The target is a BPSL0067 family protein.

Target sequence: MPFVYSAVDSLKNHALVGTGQCAVLVQTYVNVGLTKTWKAGAKVLGNPNIQKGTAIATFVNGKYPTGSQDKHAAFYLKQDANYVYVMDQWAHDKRKPTVSARPLRKKGGMQRDGTYPDASNNAEAFYIIEKE

Starting binder sequence: QRYNFRDDDLFRALARLDERREWREFKEVMQAALRYFARRGDRARPFRLFRRLLRHARRRGDARAVRFYEEQVEAAREGDGEKMQELLMEYTQ

Predicted complex (target, then binder):
């Protein structure tokens, strides 16, 4: 079952929460739990039925990555044919001093090793967060 | 700025809060410090801070704190900020 934060718009311009890591935003506002318990739900891009505020993330081989690459988590806002719009935070990005909305464009589909090109910035890489 | 981010002041504040089991304030101070370090791209300071806290926990004989800081030192060595956050949430429940 998806995790939805219905007040997601209220997060715009909010100070970074917790340590400011991307997953921490969704972990703070909905009960998604530890990232090691996450599994990939439905693909986001092309899915017309995703509720605004749904927690979404990237996955590699069905798991949220543990390294520094190919991982991101955010709240879904909306999409069109070429963009997924998200509310996220990202402490390592000096250009994001607050929680803020941003567009993710299509940057390529799944590669043979199960990764996506530039996954953390790629509309095609995101799935609804589910628990095992 | 709500907290002083000099290393000695952070160590003393966090050590005191841990000893007194003031989990809410311990979590708030630690999150603020780790966020500050992350925004600066500073991996060395969280590593040094946790090593100091680990030594302090060992001196006190606090086995739970020792396990927590050992895991934090490893996460900091790897630059794994999400792991540091998850460990903190578990410790301060």
């Amino acid at each position: 079952m998806p995790f939805v934060y219905s007040a997601v718009d209220s997060l715009k311009n909010h100070a970074l929460v917790g340590t400011g890591q991307c997953a921490v935003l969704v972990q703070t506002y909905v009960n998604v739990g530890l990232t090691k318990t996450w599994k990939a739900g439905a693909k986001v891009l092309g899915n017309p039925n995703i509720q605004k505020g749904t927690a979404i993330a990237t996955f590699v081989n069905g798991k949220y990555p543990t390294g520094s690459q190919d991982k991101h988590a955010a709240f879904y806002l909306k999409q069109d044919a070429n963009y997924v719009y998200v509310m996220d935070q990202w402490a390592h990005d000096k250009r994001k001093p607050t929680v803020s909305a941003r567009p993710l464009r299509k940057k390529g589909g799944m590669q043979r090793d199960g990764t996506y090109p530039d996954a953390s910035n790629n509309a095609e890489a995101f799935y609804i967060i589910e628990k095992e | 700025q709500r907290y002083n981010f000099r290393d000695d002041d952070l160590f003393r504040a966090l050590a005191r809060l841990d000893e007194r089991r003031e989990w809410r304030e311990f979590k708030e101070v630690m999150q603020a410090a780790l966020r500050y370090f992350a925004r600066r791209g500073d991996r060395a300071r969280p590593f040094r801070l946790f090593r100091r806290l680990l030594r302090h926990a060992r001196r006190r004989g606090d086995a739970r704190a020792v396990r927590f800081y050992e895991e934090q030192v490893e996460a900091a060595r790897e630059g794994d900020g999400e792991k540091m956050q998850e460990l903190l949430m578990e410790y301060t429940q």

All structures and binding outcomes described here are computed predictions, not measurements.

Trial 1 makes the substitution Glu86→Tyr in helix 5 of the binder. The starting design has no reliable placement on the target, so no partners can be assigned to Glu86. Predicted binding is weaker. The variant is not reliably placed either, and contacts cannot explain the decline.

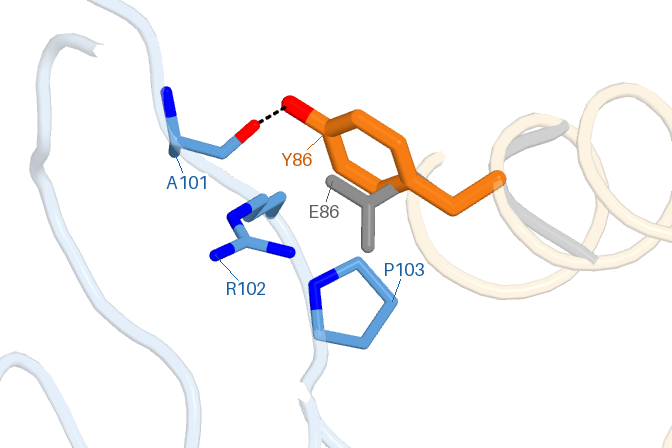
Glu86→Tyr near target Ala101, Arg102 and Pro103, with the old binder laid onto the new pose, the old side chain gray, the new one orange and target residues blue. Throughout, dashed lines are the polar contacts of just the one model drawn; the description keeps to bonds found in a majority of the models.

Trial 2 introduces Gln31→Pro in helix 2, where the original contacts are equally uncertain. Predicted affinity decreases. The binding mode remains unresolved, although proline lacks a backbone amide hydrogen and may disturb the helix.

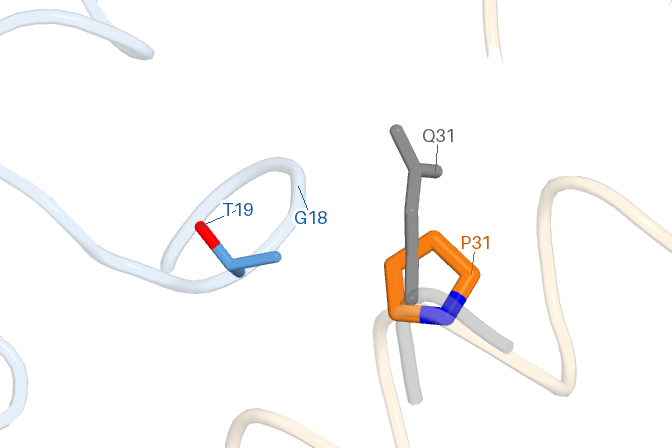
Gln31→Pro beside target Gly18 and Thr19.

Trial 3 shortens another helix 2 side chain of unknown contacts, with binder Leu34→Val. Predicted binding is essentially unchanged. No clear pose emerges, and the starting sequence remains the working design.

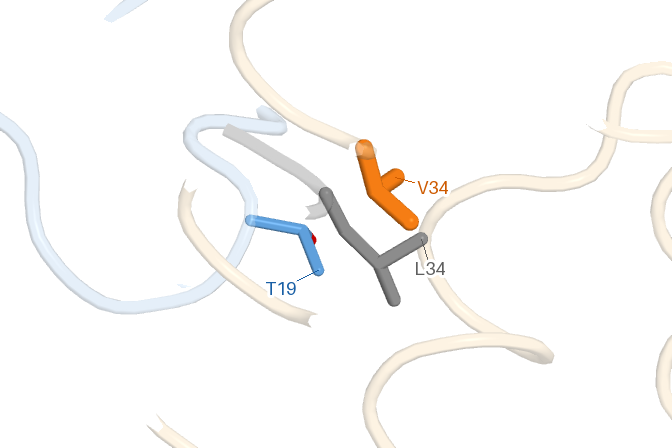
Binder Leu34→Val beside target Thr19.

Trial 4, Glu86→Gln, removes the charge from a residue that still has no assignable partners. The modelled interface deteriorates. Glutamine is close to glutamate in size, which hints that the carboxylate matters, but there is no dependable pose to confirm this.

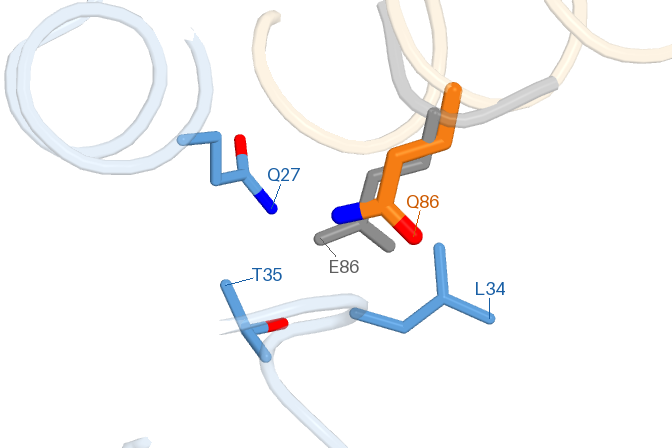
Glu86→Gln with target Gln27, Leu34 and Thr35.

Trial 5 makes Trp23→Leu in helix 2, replacing a bulky aromatic residue whose contacts are undetermined. Predicted affinity increases greatly, and the variant becomes the working design. The binder now adopts a defined pose, yet Leu23 has no persistent contact with the target. The effect is probably indirect, perhaps through the way helix 2 fits against the rest of the binder.

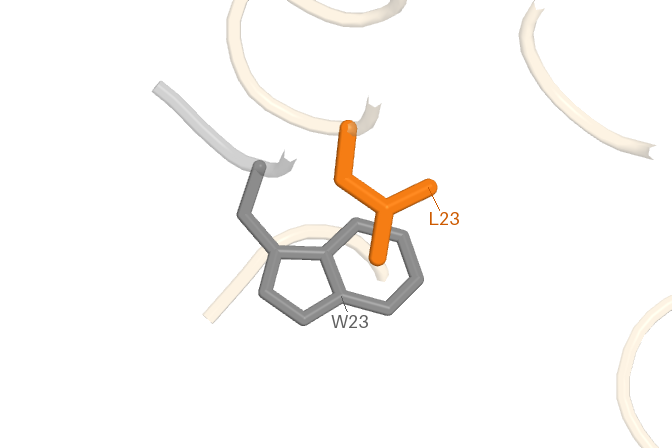
Trp23→Leu, with no target residue near enough to be drawn.

Trial 6 tests Arg39→Tyr in helix 2. The arginine rests against target Ala91 and hydrogen-bonds to the backbone of target Ala91, Lys94 and Lys96. Predicted binding is weaker, so Arg39 stays. Tyrosine only leans on target Lys94, probably because a single hydroxyl cannot replace a guanidinium group that donates hydrogen bonds along a loop.

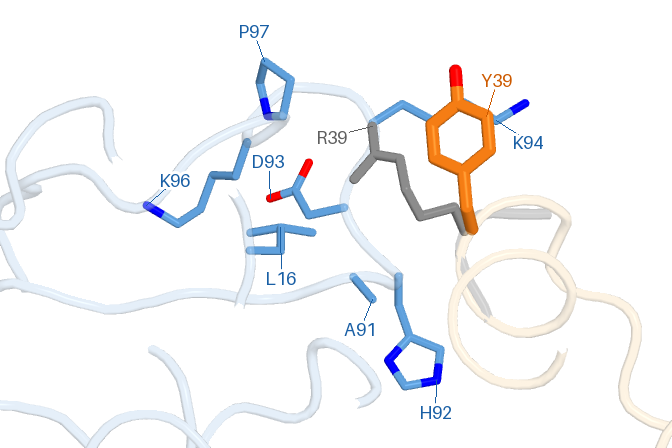
Arg39→Tyr with target residues including Ala91, Asp93, Lys94 and Lys96.

Trial 7 introduces Gln85→Ser in helix 5. The glutamine touches target Thr19 and Val24 and hydrogen-bonds to both the side chain and backbone of that threonine. The modelled interface improves markedly, and Ser85 is carried forward. Serine keeps a hydrogen bond to target Thr19 and lies against Thr19 and Gln21. Binder Arg39, Glu82 and Glu86 gain contacts with target Leu16, Lys71 and Thr35, respectively, while binder Glu78 and Asp80 release target Ser68 and Gly67. The smaller side chain may let helix 5 settle more favorably.

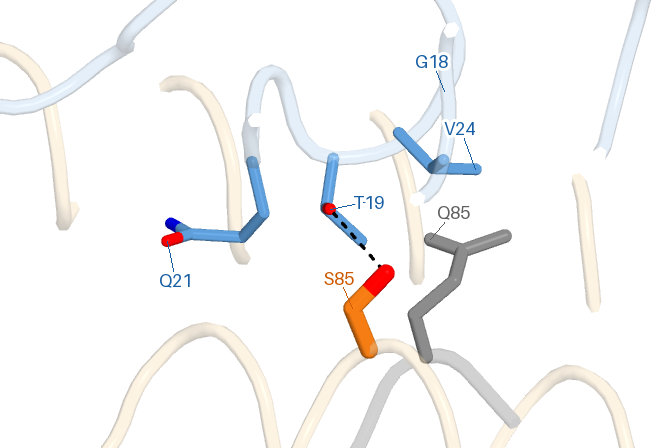
Gln85→Ser among target Gly18, Thr19, Gln21 and Val24.

Trial 8, Ser85→His, places a ring where serine meets target Thr19 and Gln21. Predicted affinity decreases sharply. Histidine still hydrogen-bonds to target Thr19 and reaches Val24, but binder Glu82 loses its hydrogen bonds to target Tyr64 and the Ala23 backbone. Bulk at position 85 appears to displace a neighbor on the same helix.

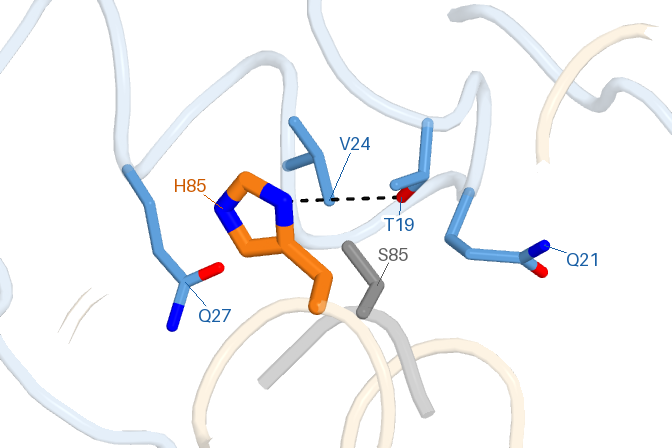
Ser85→His among target Thr19, Gln21, Val24 and Gln27.

Trial 9 makes Glu86→Met. In the working design, this glutamate lies against target Leu34 and Thr35 and hydrogen-bonds to the side chain and backbone of the latter. Predicted binding is much weaker. The variant can no longer be placed reliably, which suggests that these hydrogen bonds, poorly supplied by methionine, help anchor the binder.

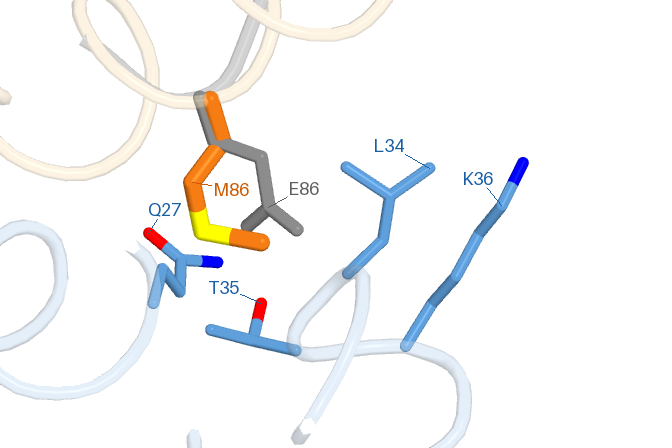
Glu86→Met, with the variant laid onto the earlier design's pose, near target Gln27, Leu34, Thr35 and Lys36.

Trial 10 combines Arg39→Lys/Ser85→Tyr. Arg39 touches target Leu16 and Ala91 and bonds to the backbone of target Ala91, Asp93, Lys94 and Lys96, while Ser85 sits at target Thr19 and Gln21. The modelled interface deteriorates severely. Lysine retains only the contact with target Leu16, and tyrosine covers target Gly18, Thr19 and Val24 without a hydrogen bond. Binder Gln31 leaves target Thr19, and binder Glu82 again loses its bonds to target Ala23 and Tyr64. Both substitutions plausibly contribute, but their effects cannot be separated.

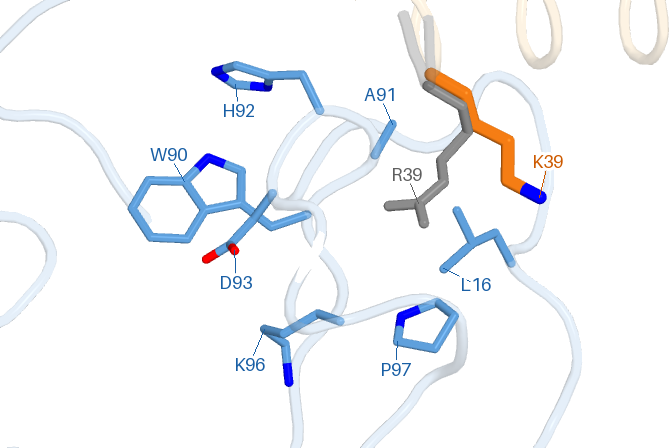
Arg39→Lys with target residues including Leu16, Ala91, Asp93 and Lys96.

Trial 11 pairs Val29→Ala/Gln31→Glu in helix 2. Val29 has no lasting target contact, whereas Gln31 rests on target Gly18 and Thr19. Predicted affinity increases, and both substitutions enter the working design. Ala29 likewise lacks a steady partner, and Glu31 keeps the glutamine's neighbors. Binder Asp80 regains its hold on target Gly67, although binder Arg39 leaves target Leu16 and binder Glu90 loses a salt bridge to target Lys36. Alanine's greater helix propensity or the added negative charge could be responsible, but neither is tested alone.

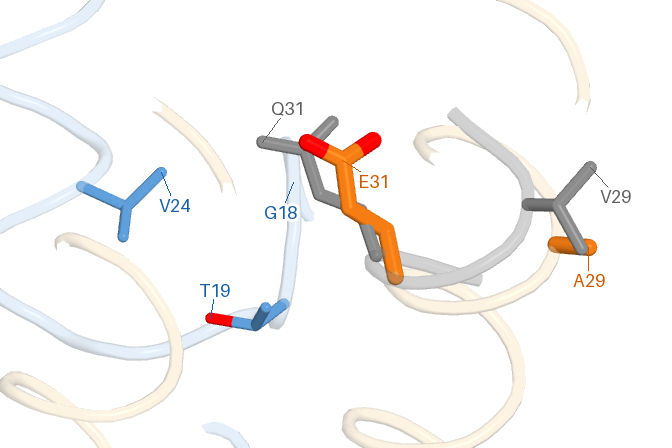
Val29→Ala/Gln31→Glu with target Gly18, Thr19 and Val24.

Trial 12 shortens an acid in helix 5 with Glu82→Asp. The glutamate contacts target Gln21, Ala23 and Tyr64, hydrogen-bonding to the tyrosine and the alanine backbone. Predicted binding is stronger, and Asp82 is retained. Aspartate preserves those hydrogen bonds and adds a salt bridge to target Lys71, while binder Asp80 gains contact with target Thr66. The shorter side chain seems to position its carboxylate to serve the lysine as well as its earlier bonding partners.

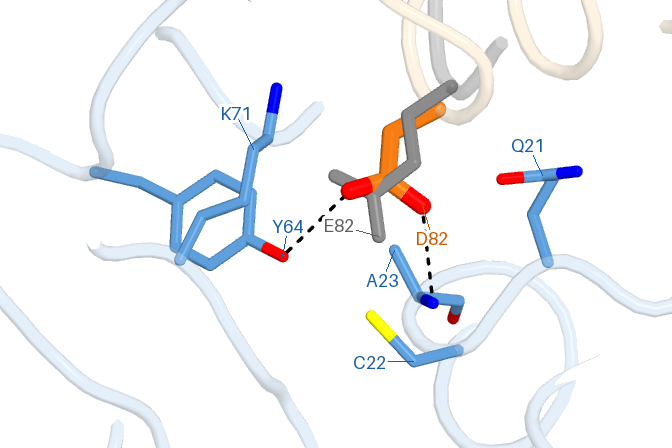
Glu82→Asp among target Gln21, Cys22, Ala23, Tyr64 and Lys71.

Trial 13 changes adjacent helix 5 residues, Gly81→Ser/Asp82→Tyr. Gly81 only grazes target Gln21, while Asp82 engages target Ala23, Tyr64 and Lys71. A large decrease in predicted affinity follows. The pose becomes uncertain, so no new contacts can be assigned. Loss of the carboxylate is a likely cause, though added bulk at either position may also matter.

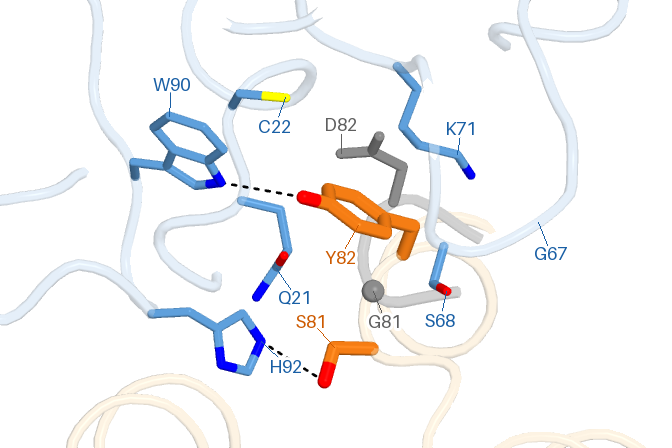
Gly81→Ser/Asp82→Tyr with target residues including Gln21, Gly67, Lys71 and His92.

Trial 14 applies Glu86→Met to the updated working design, in which the glutamate touches target Gln27, Leu34 and Thr35 and hydrogen-bonds to that glutamine and threonine. The modelled interface deteriorates greatly. As in trial 9, the binder loses its defined placement, so the intervening gains apparently cannot compensate for removing this polar anchor.

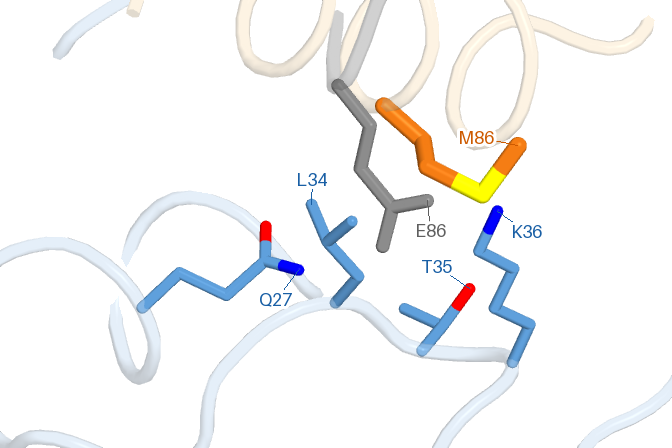
Glu86→Met with target Gln27, Leu34, Thr35 and Lys36.

Trial 15 neutralizes two helix 5 acids with Asp82→Ser/Glu90→Gln. Asp82 bonds to target Ala23, Tyr64 and Lys71, and Glu90 lies against target Leu34. Predicted binding is far weaker. Gln90 keeps the leucine contact, but Ser82 merely brushes target Gln21, Ala23, Tyr64 and Lys71, and binder Asp80 parts from target Thr66. The lost bonds at position 82 offer a plausible explanation, although a contribution from position 90 cannot be excluded.

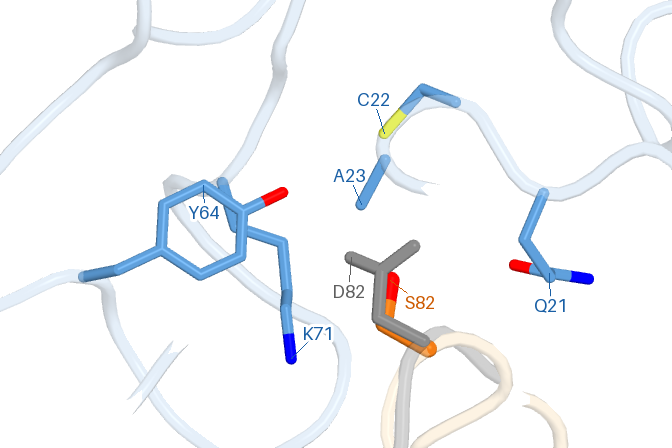
Asp82→Ser among target Gln21, Cys22, Ala23, Tyr64 and Lys71.

Trial 16 reverses a charge with Glu31→Arg, where the glutamate rests on target Gly18 and Thr19. Predicted affinity decreases steeply, and Glu31 stays. Arginine touches target Gly18 but no longer Thr19. Its length or positive charge may fit poorly at a site that accommodates glutamine and glutamate.

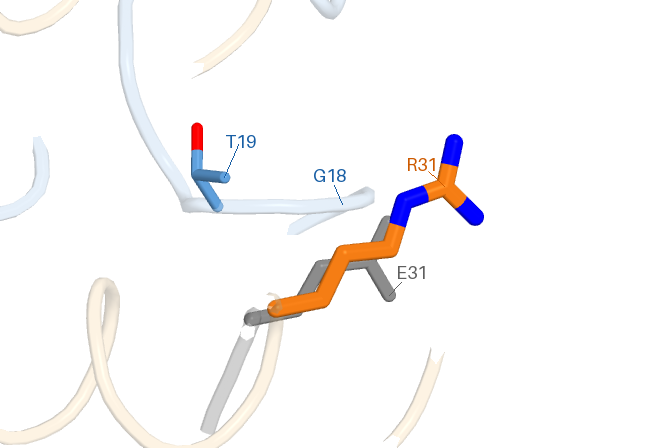
Glu31→Arg beside target Gly18 and Thr19.

The best design overall comes from trial 12 and carries Trp23→Leu/Val29→Ala/Gln31→Glu/Glu82→Asp/Gln85→Ser. Its interface is confidently modelled, and its predicted binding is far stronger than that of the starting design.

Final binder sequence: QRYNFRDDDLFRALARLDERRELREFKEAMEAALRYFARRGDRARPFRLFRRLLRHARRRGDARAVRFYEEQVEAAREGDGDKMSELLMEYTQ

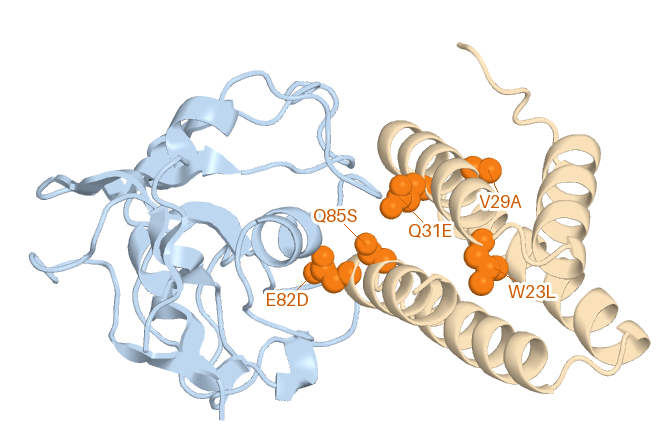
The whole final complex, with the target pale blue, the binder pale orange and the side chains that differ from the start shown as orange spheres.

The predictions favor a binder that meets this target with well-placed polar groups on helices 2 and 5. On helix 5, they favor a short acid at position 82 for target Ala23, Tyr64 and Lys71, a small hydrogen-bonding serine at 85 for target Thr19, and glutamate at 86 for target Gln27 and Thr35. In the preceding loop, binder Asp80 adds bonds to target Gly67 and Lys71. On helix 2, they favor arginine at 39 for the target backbone at Lys94 and Lys96, and glutamate at 31, adopted together with alanine at 29, beside target Gly18 and Thr19. Binder Leu34, Arg35 and Ala38 complete this face, and leucine is preferred to tryptophan at 23 despite making no steady target contact. The changes to avoid, by these predictions, are bulky residues at 85, loss of the acid at 82 or 86, replacement of Arg39, and proline or arginine at 31.